User: What surface of the target does this nanobody cover? The target is a CENP-V/GFA domain-containing protein from Dikarya.

Target sequence: MAQGGCMCGNVRYTIEGDPVMQALCHCVDCRKITGSTYSTNSIYPESGFKVTQGTTKTHSKTADGGNTITSHFCPDCGSTMWREGPSFPGLKIVKTGTLDDVNALANAKPGAELYAPTRVSWVAAVEGAEQKQGMS

Starting nanobody: QVQLVESGGGLVQAGGSLRLSCAASGFTSGISYVAWYRQAPGKEREWVAAIVGGGSYTKYADSVKGRFTISRDNAKNTVYLQMNSLKPEDTAVYYCYVLQGGIYWGQGTQVTVSA

Structure prediction before any mutation:
């Protein structure tokens, strides 16, 4: 069982089970959400995901293809912890860096890089990861 | 090598039923997430239903809720979509979709519902 939360500790979550996929996303929205070159994601079935403390604020945006993507973040500190939407129904796209386990990122080698053509040129591709044009 | 093979499509009159199958092979572990998508001519691909884990968790698009049932046979690594009370607007190519360490799509199977 994994645990995680926001920077200030006001929002907490738990996750039962393993991720179905781990991915980097190079899209512009992920850059803005993270303030970084890409997001690091561990994708879990929603059935094992539980908010155990606090309440998130949300922001919804219509992505390419017309589907809504909703970001969940802490209203106090602004940490984005997961996203969800019709493009990944039944799933929580967890920002791996918000997991408590100090080894979470080391153990989260991505199987795919989404929006790979947008990767910043000085960031190397992850060896062995599928290089996707977009979300799929 | 991972393969997803859909079957069970065909021509059916409105009000009829079809059962789609998605046979998965080449995965080294049990499949955790399977979904059906569909694409009508001139439209974008849309999600229809999903089944998660051992099969106890299912989710449906509003347009098919109460008419379609997703299920799985874990021994056969096969996912089914039972489609009842079919309508002409259900006409589409139906695709199997798997998330298991990567993103996998089937080739699609045509469903045509005549008025």
């Amino acid at each position: 069982m994994a645990q995680g939360g926001c920077m200030c500790g006001n929002v907490r979550y738990t996750i039962e089970g393993d991720p179905v996929m781990q991915a980097l996303c190079h899209c512009v929205d992920c850059r803005k959400i993270t303030g970084s070159t890409y997001s690091t994601n561990s994708i879990y079935p929603e059935s094992g995901f539980k908010v155990t403390q606090g309440t998130t604020k949300t922001h919804s945006k219509t992505a390419d293809g017309g589907n809504t993507i909703t970001s969940h973040f802490c209203p106090d500190c602004g940490s984005t912890m997961w996203r969800e939407g019709p493009s990944f129904p039944g799933l929580k796209i967890v920002k791996t860096g918000t997991l408590d386990d100090v080894n979470a990122l080391a153990n989260a080698k991505p199987g795919a890089e989404l929006y790979a053509p947008t990767r910043v040129s000085w960031v190397a591709a992850v060896e062995g990861a599928e290089q996707k044009q977009g979300m799929s | 090598q991972v393969q997803l093979v859909e079957s069970g499509g065909g021509l059916v009159q409105a009000g009829g039923s079809l059962r789609l199958s998605c046979a998965a092979s080449g995965f080294t572990s049990g499949i955790s997430y399977v979904a059906w998508y569909r694409q009508a001519p001139g439209k974008e691909r849309e999600w229809v239903a999903a089944i998660v884990g051992g099969g106890s968790y299912t989710k449906y698009a509003d347009s098919v809720k109460g008419r379609f049932t997703i299920s799985r046979d874990n021994a056969k690594n096969t996912v089914y979509l039972q489609m009842n009370s079919l309508k002409p607007e259900d006409t589409a190519v139906y695709y199997c979709y798997v998330l298991q360490g990567g993103i996998y799509w089937g080739q699609g199977t045509q469903v045509t519902v005549s008025a």

Reply: It covers a patch of strands and loops, with a short helix at one edge. On the target, V20, M21, P45, P89 and L91 offer nonpolar surface, flanked by E46 and S47 on one side and K132 and S136 on the other. Numbering is sequential along each chain, with no antibody scheme. Every structure and effect here is predicted, and none rests on a binding measurement.

User: What does Y33W do in the binder's CDR1?

Reply: It is predicted to be tolerated. Like tyrosine, tryptophan lies against target P89 and L91 and hydrogen-bonds to the P89 backbone. The larger ring adds no evident benefit, so the starting design remains the template that edits are made on.

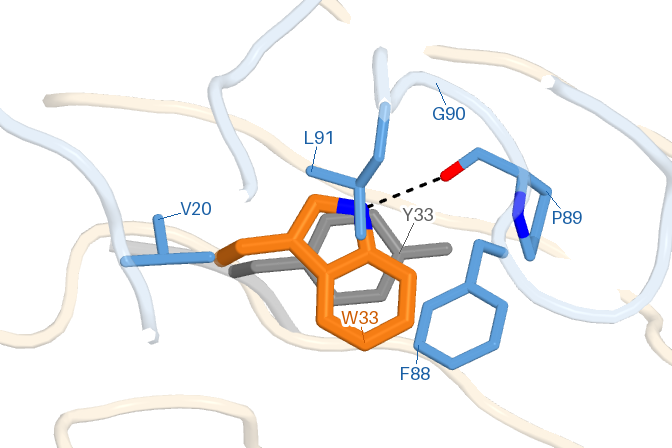
Y33W near target V20, P89 and L91, with the old side chain gray, the new one orange and target residues blue. In every panel, a dashed line is a polar contact in that particular model; the discussion ignores those that don't recur across predictions.

User: And Y33F+A50G+Y57E+G101D?

Reply: A large loss is predicted, and the candidate has no reliable placement on the target. Binder Y57 in CDR2 normally touches target E46, so a glutamate there might be repelled, but no single edit can be blamed.

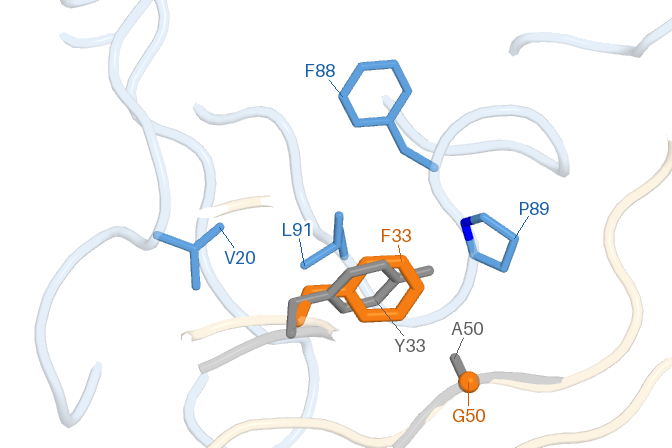
Y33F+A50G, overlaid on the earlier design's pose, near target V20, F88, P89 and L91.

User: What about Y57S alone?

Reply: Predicted binding is about unchanged. Tyrosine rests on target E46 and S47 and hydrogen-bonds to E46, whereas serine only grazes E46. Binder K59 gains contact with target G90. The ring appears dispensable here, though the template keeps it.

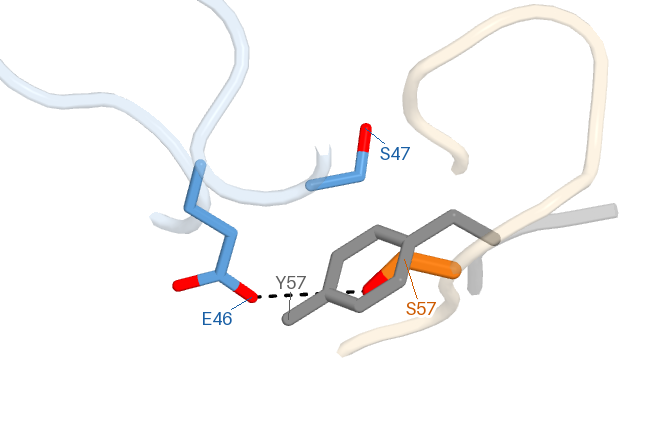
Y57S beside target E46 and S47.

User: How does Y33H+G101P+G102L+I103V fare?

Reply: It is predicted to be severely damaging, with no dependable bound arrangement. In CDR3, proline removes the backbone NH of G101, a residue that hydrogen-bonds to the target V20 backbone, and valine shortens the side chain facing target M21. Either might contribute, but the edits cannot be separated.

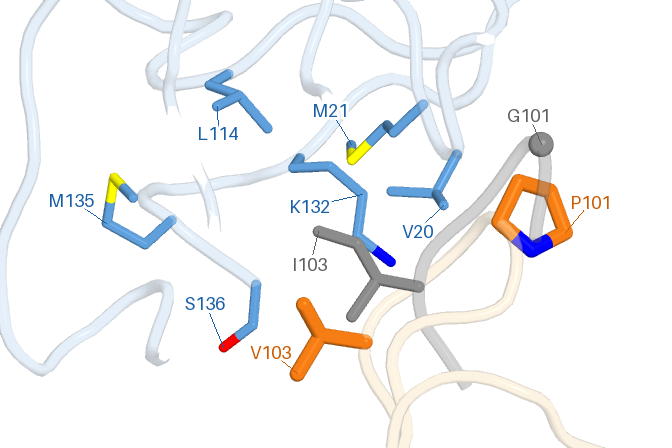
I103V+G101P near target V20, M21, K132 and S136.

User: What happens with Y33F+L99I?

Reply: This candidate is predicted to bind more tightly and becomes the template. F33 gives up the hydrogen bond to target P89 but touches V20 as well as P89 and L91. In CDR3, I99 keeps leucine's contacts with target V20 and M21 and adds F88, which binder I103 now also reaches. Binder G101 loses its backbone bond, while Y37 and Y97 bond to the target backbone at P86 and S87. The pair may seat the binder better on this nonpolar patch.

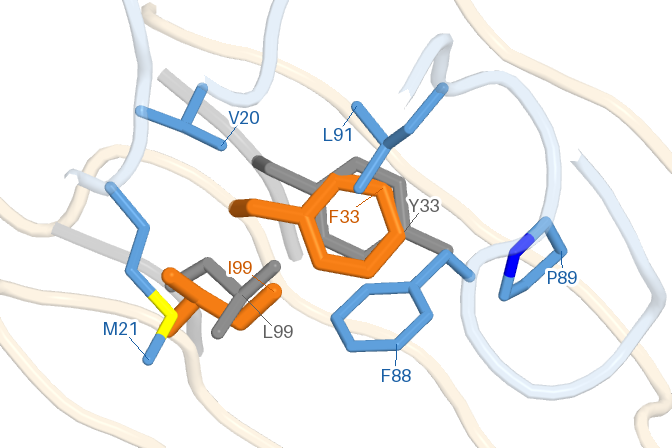
L99I+Y33F among target V20, M21, F88, P89 and L91.

User: What does G101R do in CDR3?

Reply: It brings a predicted gain and is carried forward. Glycine only skims the target, while arginine hydrogen-bonds to the backbone of target G128. Its length plausibly lets it reach a polar partner beyond the nonpolar patch.

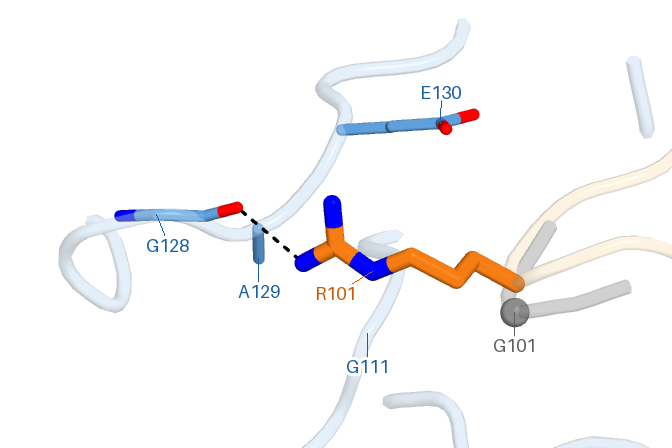
G101R near target G111, G128, A129 and E130.

User: And G102Q, next door?

Reply: Weaker binding is predicted, so glycine stays. Glutamine turns faint contacts into packing against target E130 and K132, with a hydrogen bond to K132. However, binder R101 trades its G128 bond for one to the V20 backbone, Y104 loses its bond to target E130, and F33 leaves V20. The longer side chain seems to displace its neighbours.

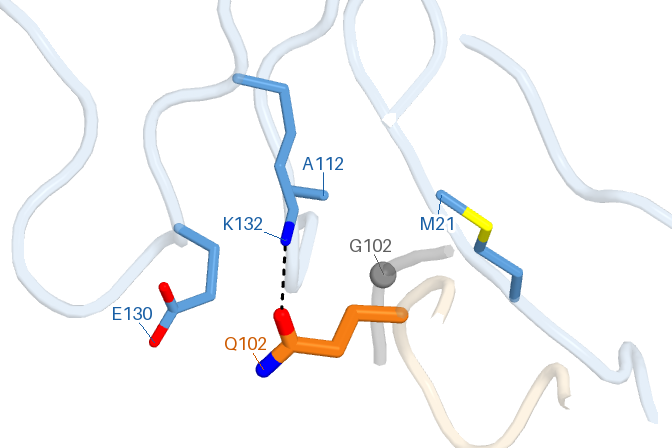
G102Q near target M21, A112, E130 and K132.

User: How about I99L+G102R?

Reply: That is a large predicted loss. R102 forms a salt bridge with target E130 and bonds to the G128 backbone, which binder R101 releases. L99 lacks isoleucine's contact with target F88, and binder Y97 loses its bond to S87. A long residue at 102 may again be disruptive, although the leucine could share the blame.

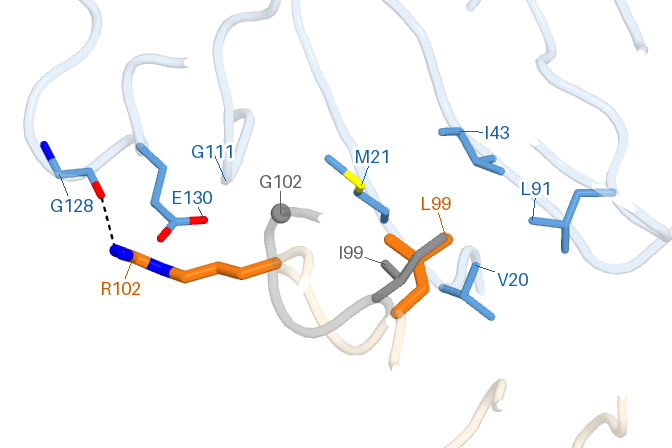
I99L+G102R near target V20, M21, G128 and E130.

User: What comes of G30P+S32K in CDR1?

Reply: The pair is predicted to be advantageous and joins the template. Lysine rests against target V20, which serine only brushes, probably using the nonpolar stretch of its side chain. Position 30 has no stable target contact either way, though proline may stiffen the loop. Their separate shares are unknown.

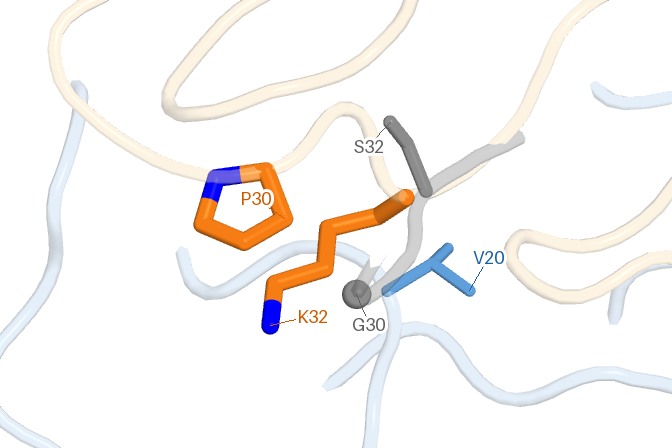
S32K+G30P near target V20.

User: And Y57T+Q100T?

Reply: Binding is predicted to be much weaker. T57 gives up tyrosine's contacts with target E46 and hardly reaches S47, while CDR3 position 100 is marginal before and after. Since serine is tolerated at 57, these contacts do not explain so large a drop.

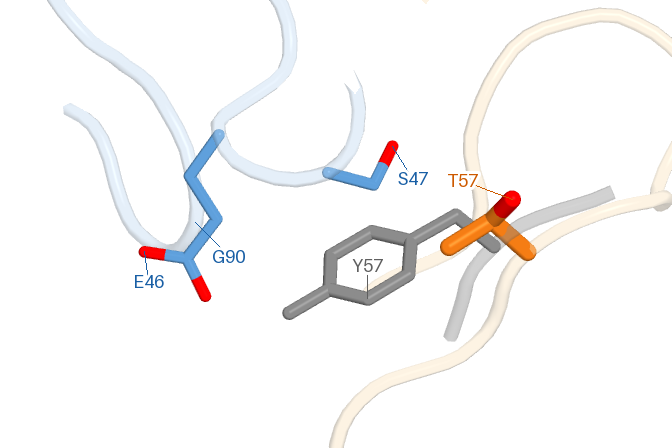
Y57T near target E46, S47 and G90.

User: What about V34A+G53I+G55S+G102A?

Reply: This set yields a predicted gain and becomes the template. A102 settles against target K132, and binder Y104 gains packing on E130. A methyl group may fit where longer side chains intrude. The other edits, in CDR1 and CDR2, make no lasting target contact but could shape the loops, so alanine cannot take sole credit.

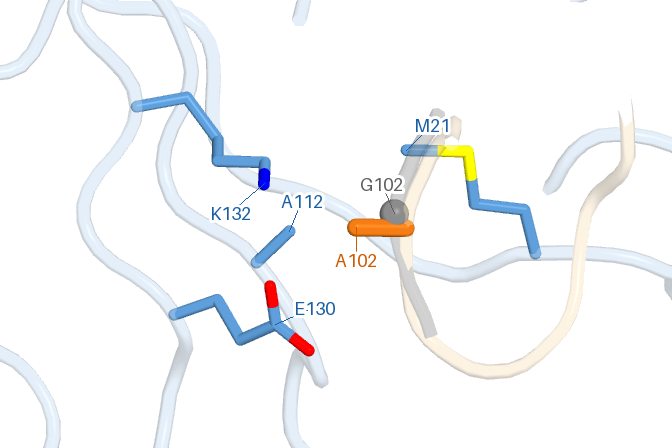
G102A near target M21, A112, E130 and K132.

User: How does R101K+I103F compare?

Reply: It is predicted to be damaging. K101 keeps the bond to target G128 and adds contact with G111 and E130. F103 retains target M21, F88 and M135 and reaches I43 and L114, but leaves S136. Binder Y97 and W105 lose their hydrogen bonds to S87 and S136, perhaps because the ring shifts CDR3. The template stands.

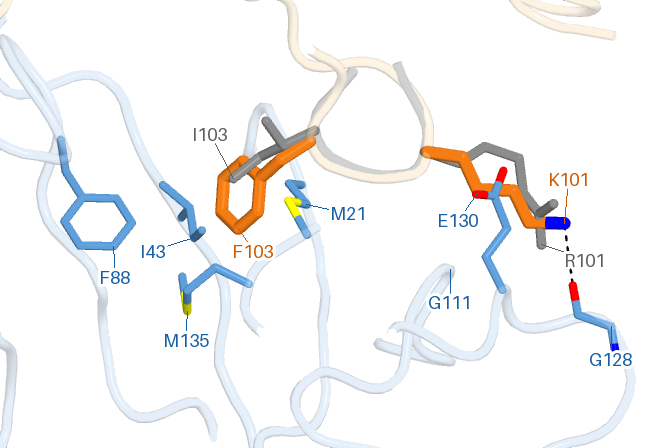
I103F+R101K near target M21, I43, F88, G128 and M135.

User: What does A50K do in CDR2?

Reply: It causes a large predicted loss. Alanine sits against target P89; lysine keeps that contact, adds G90 and forms a salt bridge with E46. Meanwhile binder K59 stops packing on E46, and W47 on P86. The cost of partly burying a charge near K59 may outweigh the new bridge.

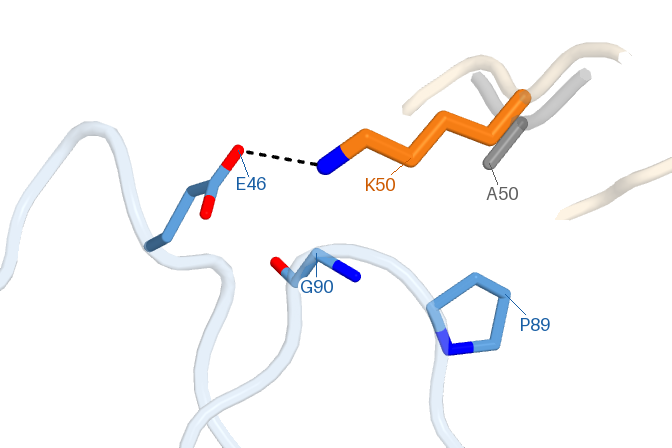
A50K near target E46, P89 and G90.

User: And A35G+I103P?

Reply: This candidate is predicted to bind far more weakly. Glycine removes a slight touch on target P89. P103 keeps target M21 and S136 and gains L114 and a backbone bond to K132, but loses F88 and M135, while binder Y97 loses its S87 bond. Proline may fill this hydrophobic site poorly, though its effect is not isolated.

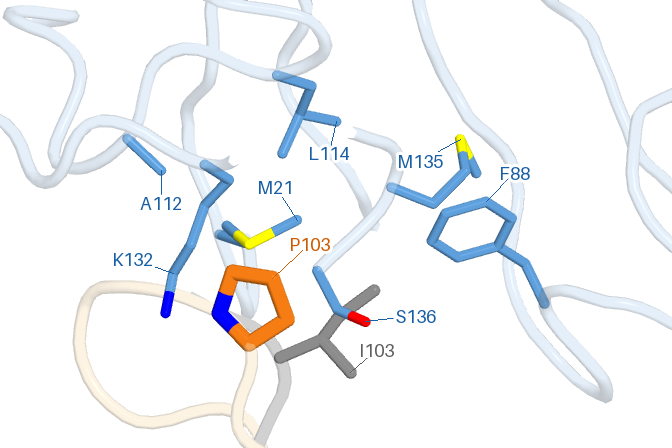
I103P near target M21, F88, K132 and M135.

User: What if F33Y restores the tyrosine?

Reply: The predicted effect is neutral, and F33 stays. Tyrosine keeps the contacts with target V20, P89 and L91 and regains the P89 backbone bond. The ring therefore seems to matter more than the hydroxyl, which hints that L99I drives the earlier paired gain.

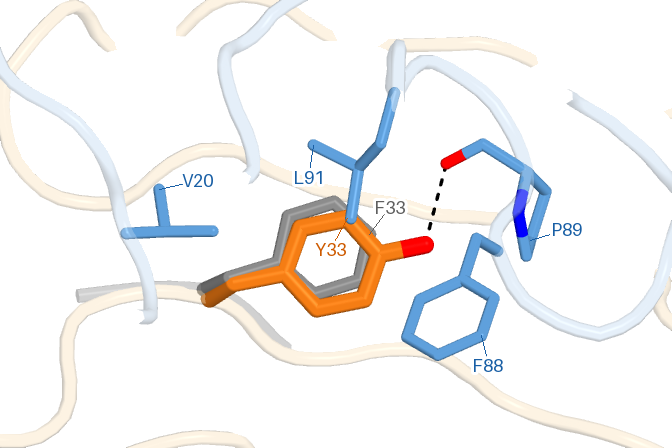
F33Y near target V20, F88, P89 and L91.

User: How about K32E+Y104F?

Reply: It is predicted to be tolerated, leaving the template as it is. Glutamate lies against target V20 as lysine does, suggesting that the sign of the charge matters little. In CDR3, F104 loses the hydrogen bond and most of the contact with target E130, at no evident net cost.

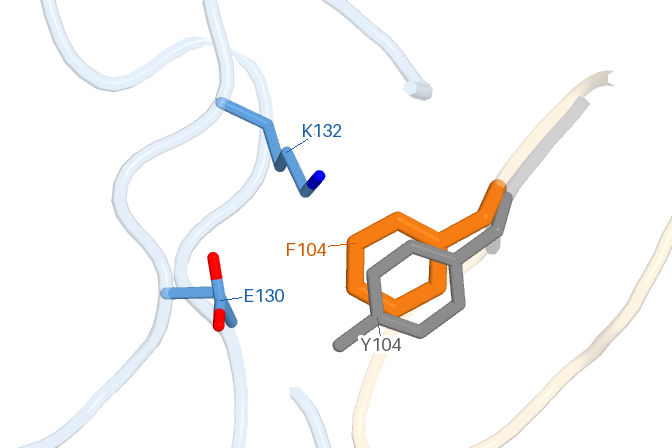
Y104F beside target E130 and K132.

User: And A50F?

Reply: Predicted binding holds about level, and alanine is retained. Phenylalanine covers target P89 and G90, while binder K59 stops packing on E46. Since a bulky ring fits, lysine's trouble here probably comes from charge rather than size.

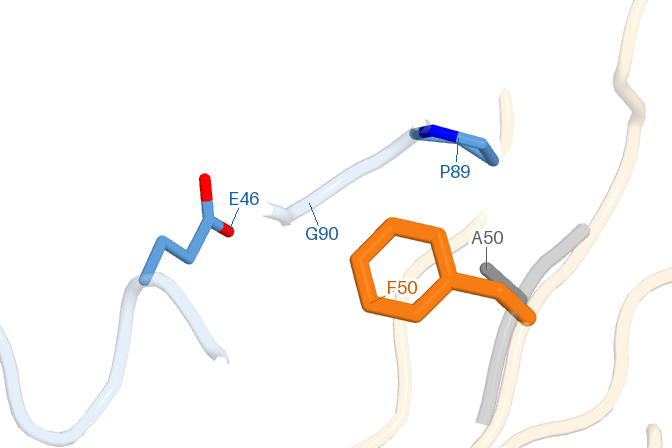
A50F near target E46, P89 and G90.

User: Which design is best overall?

Reply: It is the template carrying G30P+S32K+Y33F+V34A+G53I+G55S+L99I+G101R+G102A. It is predicted to bind far more tightly than the start, with a confidently modelled interface.

Final nanobody: QVQLVESGGGLVQAGGSLRLSCAASGFTSPIKFAAWYRQAPGKEREWVAAIVIGSSYTKYADSVKGRFTISRDNAKNTVYLQMNSLKPEDTAVYYCYVIQRAIYWGQGTQVTVSA

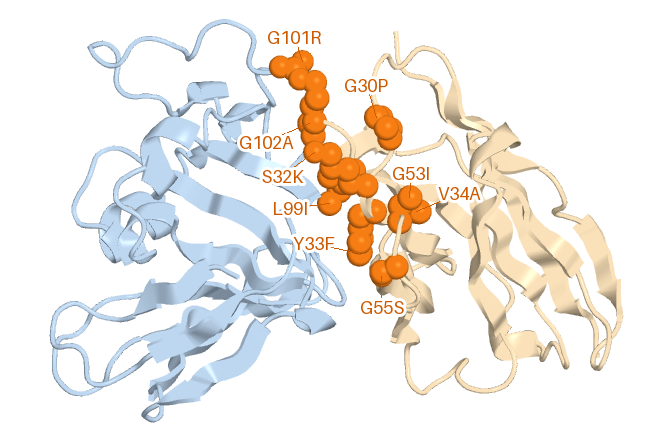
The final complex, with the target pale blue, the binder pale orange and side chains that differ from the start as orange spheres.

User: So what does this target want from a binder?

Reply: The predictions favor nonpolar cover for target V20, M21, F88, P89 and L91, supplied by an aromatic ring at binder position 33, isoleucine at 99 and 103, and framework W47. Position 50 accepts alanine or phenylalanine, and position 32 a long side chain of either charge.

Around that core, they favor arginine at 101 reaching the target G128 backbone and a small residue at 102. Binder Y37 and Y97 bond to the target backbone at P86 and S87, W105 bonds to S136, and K59 pairs with E46. The Y97 bond disappears in several weaker candidates, whereas the hydrogen bonds from 33, 57 and 104 look optional.

The predictions argue against lysine at 50, long side chains at 102 and, less certainly because other edits accompany them, proline or phenylalanine at 103. A new salt bridge or hydrogen bond is a poor reason to keep an edit that disturbs the contacts around it.